Interviewer: The target is adenylyl-sulfate kinase from Actinomycetes: MRPLEFDAVWINGSVGTGKTTTAEAVGAELERLGVPGAVIDVDWLRRAWPAPAGDRFNEALARANIRAIAANFREHGARVIVSAGVIEAAAELGLVSDALAARRMLHVLLTLDPVVAAARLQARHGEDAGLEWHLRRHPELAGILDRAGFKDEVVVDTTRLSPDAAARAIVARVFPPTGTRITE

The starting design is a 72-residue minibinder: MTRKERYRRLFIRAVERMLRFQASHDPDSPAVELIYDALDRFNRENPGNPPFEIMYRFVDSAVRKAEELARA

This is the structural model for those sequences.
């Protein structure tokens, strides 16, 4: 069985950057390579109401759900858990890594050119009520992520890379560099 | 169909054309780099949310120039 450098992958990025699509493509590539794994869409794990006043986005609830689900996936044999979700601050990386019971988590940050983001959001949402929110939120959140002070993130520009190409690049990082022993 | 809606649709189609061009060409080619350079310059000169007509004209022009360069 191939040694793994990472047992968790976190796909981060602003709205419209393709976090879920990229996470699914990473999962598909791992499956093609015979690596047991699982995919989590974190937005589904925070969808409860009402939210506490001090935690509008149910971040604590999401982490509790991640912990339970990750335990089940690991018990089922998952060697890599791929998660799609927004992390706005570097301190939160440790919290989600702990929830995933990760030995080592690869943090991927998706970026997207604002013109392309606008076109993708327009095509996806049409003229519905969510469109205006997403158009405003994308650059706002992209700025937050740019200034977050992450240290070891792998930046993937989805302007330039298809989801399949991004997934291949990300999965290549899940394995040790050529010639490196896993017990170093 | 309103003028705004017409340009919204033209803009979406122009970006789709640009993305198809990028997907079918060497990412390191001068034609693809021309598109990336043009996007960087446009974003510096047009902060915020430019009107659809402005974005459409920019993307359409950039893609046409890249297509011309790829044929040469």
């Amino acid at each position: 069985m191939r040694p793994l450098e990472f047992d968790a992958v976190w796909i981060n990025g602003s709205v419209g950057t393709g976090k879920t699509t990229t996470a699914e493509a990473v999962g598909a590539e791992l499956e093609r390579l015979g690596v047991p794994g699982a995919v989590i869409d974190v937005d589904w794990l925070r969808r409860a109401w009402p939210a506490p006043a001090g935690d509008r986005f149910n971040e604590a609830l999401a982490r509790a759900n991640i912990r339970a689900i990750a335990a089940n996936f690991r018990e089922h044999g998952a060697r890599v858990i791929v998660s799609a979700g927004v992390i706005e601050a570097a301190a939160e990386l440790g919290l989600v890594s702990d929830a995933l019971a990760a030995r080592r988590m690869l943090h991927v940050l998706l970026t997207l050119d604002p013109v392309v983001a606008a076109a993708r959001l327009q095509a996806r949402h049409g003229e519905d009520a969510g469109l205006e929110w997403h158009l405003r939120r994308h650059p706002e959140l992209a700025g937050i992520l740019d200034r977050a002070g992450f240290k070891d993130e792998v930046v993937v520009d989805t302007t330039r890379l298809s989801p399949d190409a991004a997934a291949r690049a990300i999965v290549a990082r899940v394995f040790p560099p050529t010639g490196t022993r896993i017990t170093e | 169909m309103t003028r705004k809606e017409r340009y919204r649709r033209l803009f979406i189609r122009a970006v789709e054309r640009m993305l198809r061009f990028q997907a079918s060409h060497d990412p390191d080619s001068p034609a693809v780099e021309l598109i990336y350079d043009a996007l960087d310059r446009f974003n510096r000169e047009n902060p915020g949310n430019p009107p659809f007509e402005i974005m459409y004209r920019f993307v359409d022009s950039a893609v046409r120039k890249a297509e011309e360069l790829a044929r040469a």

Where do they meet?

Designer: All structures and outcomes here are computed, not measured. The binder's Phe11, Ile12, Val15 and Leu19 lie along the target helix spanning Pro114 to Ala123, while Leu39 and Phe42 cover the target's Val115. Nearby target loops carry Asp113, Glu127 and Arg160.

Interviewer: How does E5D+N43I fare against the starting design?

Designer: It is predicted to fare far worse. The binder's Glu5 originally sits near the like-charged target Glu127, while Asn43 hydrogen-bonds to the target's Asp113 and touches Pro114. The variant has no reliable pose. Isoleucine cannot make that bond, but either swap could be responsible.

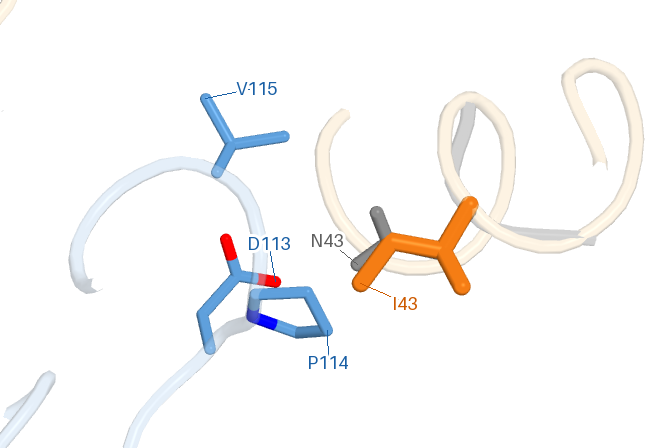
N43I is overlaid on the earlier pose near Asp113, Pro114 and Val115, with the old side chain gray, the new one orange and target residues blue. The close-ups each come from a single predicted structure, whose polar contacts are dashed; the text goes by what most predictions agree on, which may be fewer bonds.

Interviewer: How does R8F+Y36W affect recognition?

Designer: Predicted recognition suffers. Arg8, on the binder's first helix, hydrogen-bonds to the backbone and side chain of target Gln122, and Tyr36, on the second, rests against target Arg160. The variant cannot be placed confidently. Phenylalanine lacks arginine's donors and tryptophan adds bulk, so both may contribute.

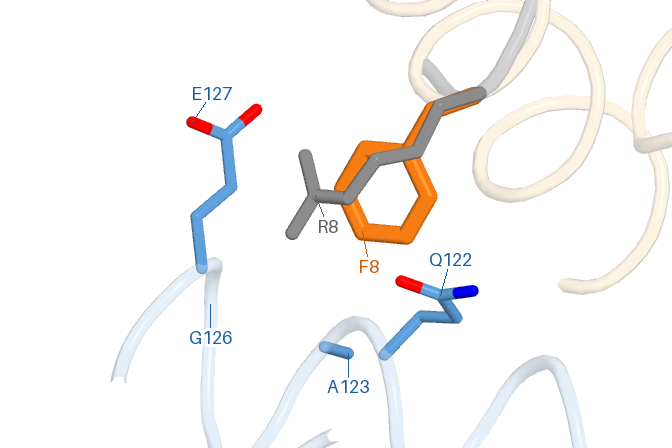
R8F is overlaid on the earlier pose near target Gln122, Gly126 and Glu127.

Interviewer: Does I12E leave binding unchanged?

Designer: No, predicted binding goes down. The binder's Ile12 fits against target Gln122 and Ala123, and with glutamate no dependable pose emerges. Partly burying a charge there is probably costly.

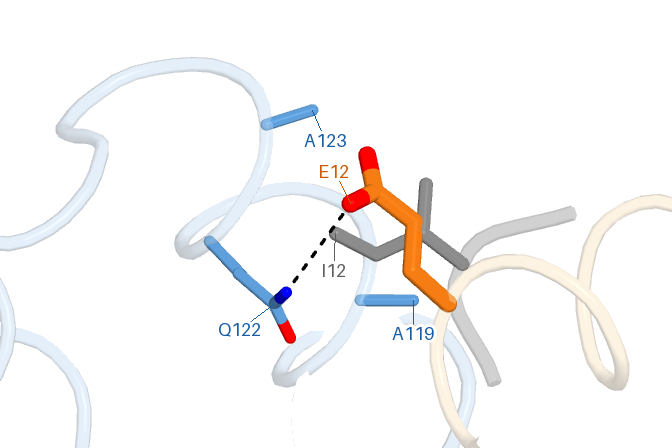
I12E is shown beside target Ala119, Gln122 and Ala123.

Interviewer: Is Q22K predicted to strengthen or weaken binding?

Designer: To weaken it greatly. The binder's Gln22 only grazes target Thr159, and the variant's placement is uncertain, so contacts explain little. Repulsion from the target's Arg160 is one possibility.

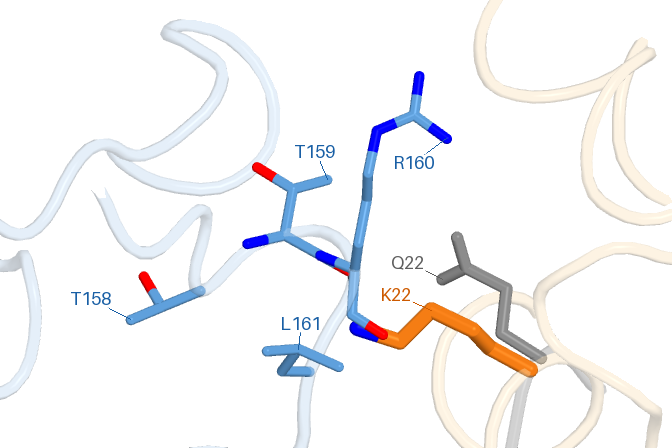
Q22K is shown beside target Thr159 and Arg160.

Interviewer: Does N43W do anything to binding?

Designer: Yes, it sharply weakens predicted binding, leaving no convincing pose. This isolates binder position 43, suggesting that a bulky ring cannot replace the small amide bonded to target Asp113.

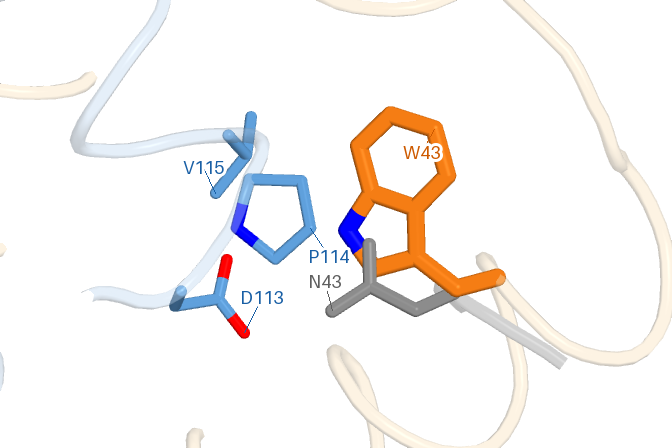
N43W is shown beside target Asp113, Pro114 and Val115.

Interviewer: Characterise the outcome of L19E+Y36F, still against the starting design.

Designer: Improved binding is predicted. Binder position 19 trades packing against target Val116 for a salt bridge with Arg120. Phe36 touches the target's Thr159 as well as Arg160, and the binder's Gln22 gains a hydrogen bond to the Arg160 backbone. The credit cannot be divided, and both swaps enter the best design so far.

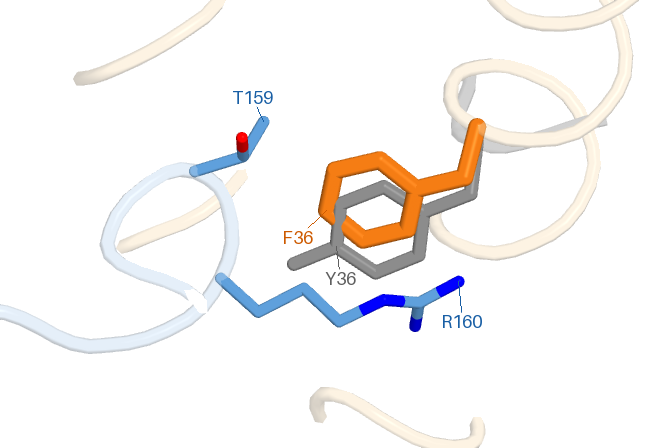
Y36F is shown beside target Thr159 and Arg160.

Interviewer: How does R8Q fare against that design?

Designer: It fares better in the prediction and is kept. Gln8 hydrogen-bonds to target Gln122 and lies against it, but gives up arginine's backbone bond and contacts with Gly126 and Glu127. The binder's Val15 and Phe52 also lose some packing, so the contacts do not explain the gain.

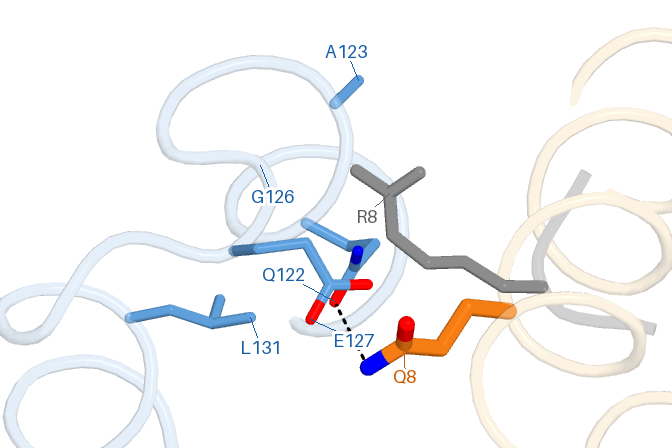
R8Q is shown beside target Gln122, Gly126 and Glu127.

Interviewer: What does L39N+N43W do to recognition?

Designer: Modelled recognition suffers badly. The binder's Leu39 normally covers target Asp113 and Val115, next to the Asn43 hydrogen bond, and the variant finds no trustworthy pose. N43W is already damaging alone in the starting design, so the part played by L39N is unclear.

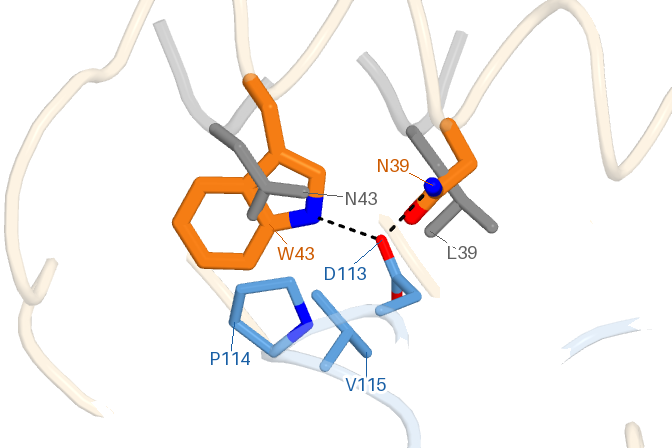
L39N+N43W is shown beside target Asp113, Pro114 and Val115.

Interviewer: Is binding unchanged by F36E+N49R?

Designer: No, computed binding falls steeply. Glu36 forms a salt bridge with target Arg160. In a binder loop, position 49 goes from brushing target Leu135 and Pro139 to pairing with Glu132 and leaning on Leu135. However, the binder loses its Phe36 packing, its Glu33 bridge to Arg160, and Gln22's bonds to the backbone of target Thr159 and Arg160. The new charge pairs apparently cannot repay those losses.

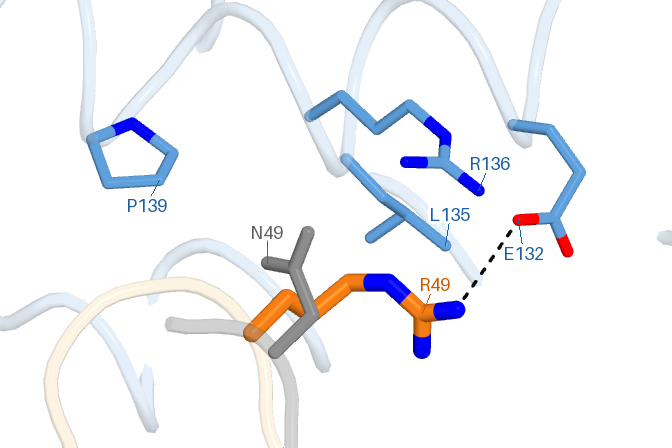
N49R is shown beside target Glu132, Leu135, Arg136 and Pro139.

Interviewer: Is Q8R+Q22L expected to strengthen or weaken binding?

Designer: To strengthen it, making this the best design so far. Restored Arg8 again bonds to the backbone of target Gln122, and the binder's Val15 and Phe52 recover their packing, though its Met55 leaves target Ala118. Leu22 gives up glutamine's backbone bonds and merely skims target Thr159. Since R8Q helps earlier, the better residue at position 8 may depend on context, or leucine may supply the gain.

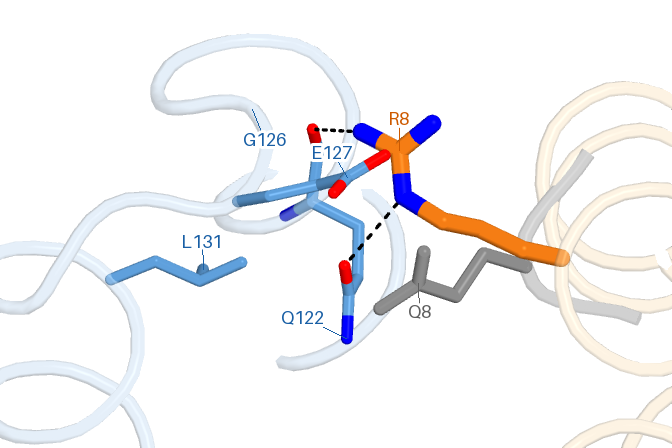
Q8R is shown beside target Gln122, Gly126 and Glu127.

Interviewer: Does E19L+F36Y affect binding at all?

Designer: Yes, it weakens predicted binding. Leu19 still touches target Val116 but cannot bridge to Arg120, and Tyr36 keeps target Arg160 but loses Thr159. Reversing the earlier pair supports its value, again without separating the swaps.

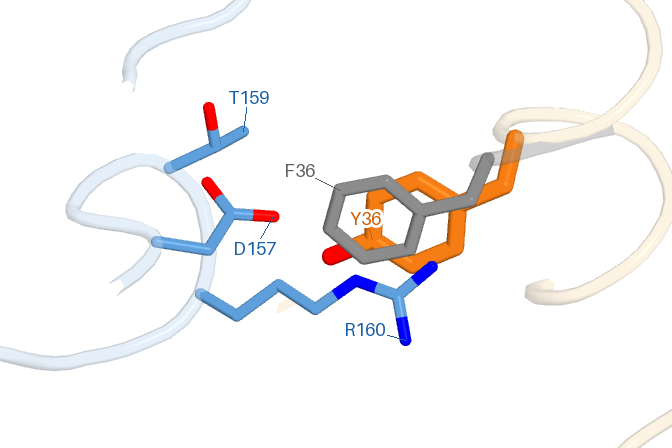
F36Y is shown beside target Asp157, Thr159 and Arg160.

Interviewer: How would you characterise F11R+F52Y?

Designer: Severely impaired binding is predicted. The binder's Phe11 covers target Val115, Ala118 and Ala119, whereas Arg11 hardly reaches Ala119 and Gln122. On the binder's third helix, Tyr52 loses phenylalanine's contact with Gln122. Offering a charge to a nonpolar patch is a plausible cause, though not an isolated one.

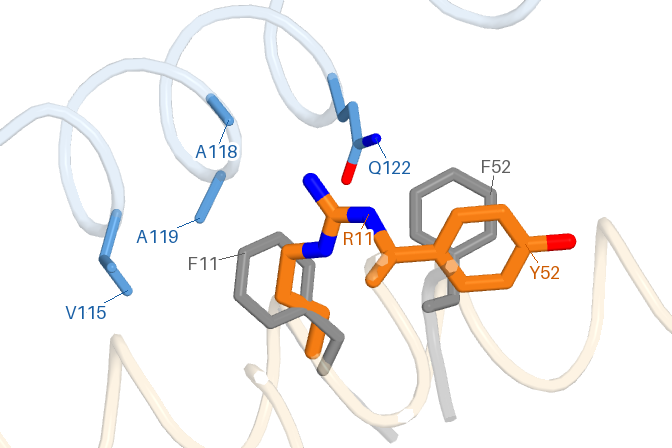
F11R+F52Y is shown beside target Val115, Ala118, Ala119 and Gln122.

Interviewer: How does E5R+F11Y compare with the best design so far?

Designer: It is predicted to fare worse. Arg5 removes the like charge near target Glu127 but scarcely touches it. Tyr11 hydrogen-bonds to the backbone of target Val115 and Ala119 and still covers both alanines, yet loses packing against Val115. The hydroxyl may cost more to bury than it returns, though Arg5 could also matter.

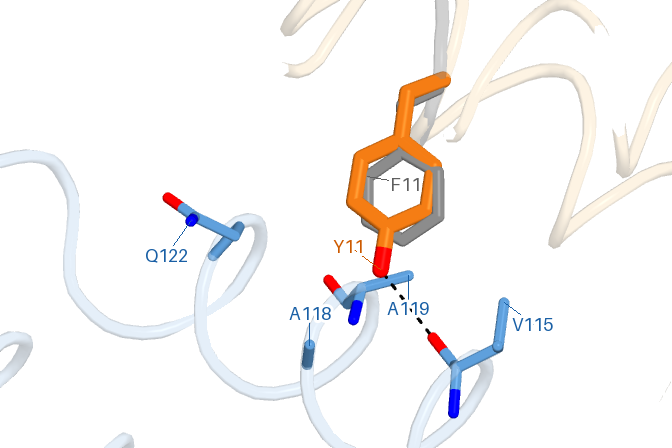
F11Y is shown beside target Val115, Ala118 and Ala119.

Interviewer: What is the effect of N49Q+F52Q on recognition?

Designer: Predicted recognition improves, and both swaps are kept. Where Asn49 has no steady contact, the longer Gln49 hydrogen-bonds to the backbone of target Leu135 and rests against Arg136. Gln52 replaces packing against target Gln122 with a hydrogen bond, while the binder's Arg8 releases that side chain. Either glutamine could account for the gain.

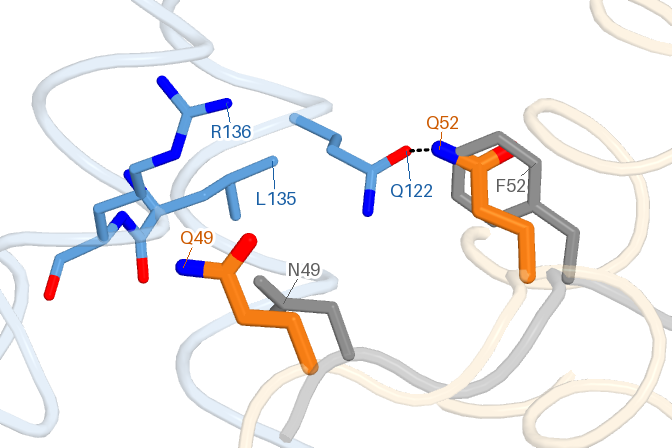
N49Q+F52Q is shown beside target Gln122, Leu135 and Arg136.

Interviewer: Does E19Y+N43V leave binding as it is?

Designer: No, predicted binding drops a long way, and no reliable pose remains. Tyrosine lacks the charge that pairs with target Arg120, and valine lacks the amide that bonds to target Asp113. Both losses may count.

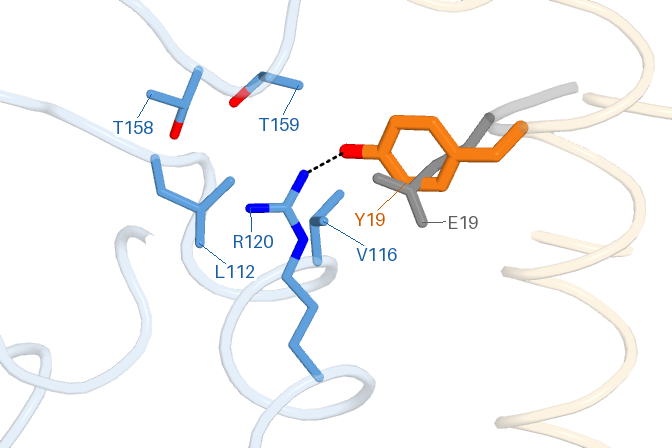
E19Y is shown beside target Val116, Arg120 and Thr159.

Interviewer: Which design is best overall?

Designer: The one carrying L19E+Q22L+Y36F+N49Q+F52Q, with Arg8 restored. It has a confidently modelled interface and is predicted to bind far better than the start: MTRKERYRRLFIRAVERMERFLASHDPDSPAVELIFDALDRFNRENPGQPPQEIMYRFVDSAVRKAEELARA

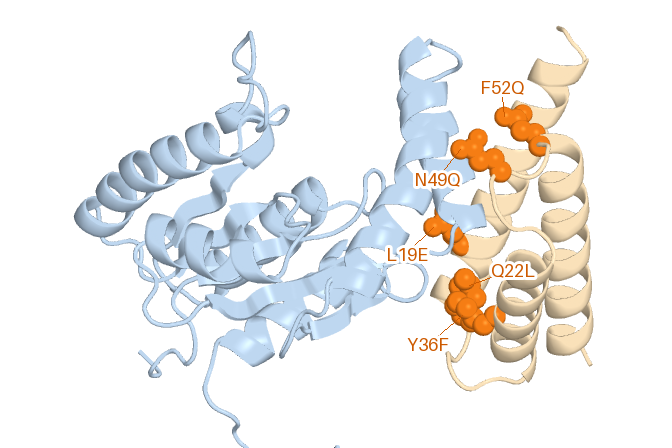
The final complex shows the target in pale blue, the binder in pale orange and side chains that differ from the start as orange spheres.

Interviewer: What does this target want from a binder?

Designer: The predictions favor a nonpolar core over the target helix from Val115 to Ala123, supplied by the binder's Phe11, Ile12, Val15, Leu39, Phe42 and Met55. Around it, they favor small, polar Asn43 against target Asp113, and acidic Glu19 against target Arg120 together with aromatic Phe36 against target Thr159 and Arg160. They also favor hydrogen bonding at the rim: arginine or glutamine at binder position 8 for target Gln122, and the Gln49 and Gln52 pair for target Leu135 and Gln122.

They argue against glutamate at binder position 12, lysine at 22 and replacing Asn43, and, from paired swaps only, against polar groups at 11. An added salt bridge or hydrogen bond looks like a poor trade when it disrupts the surrounding contacts.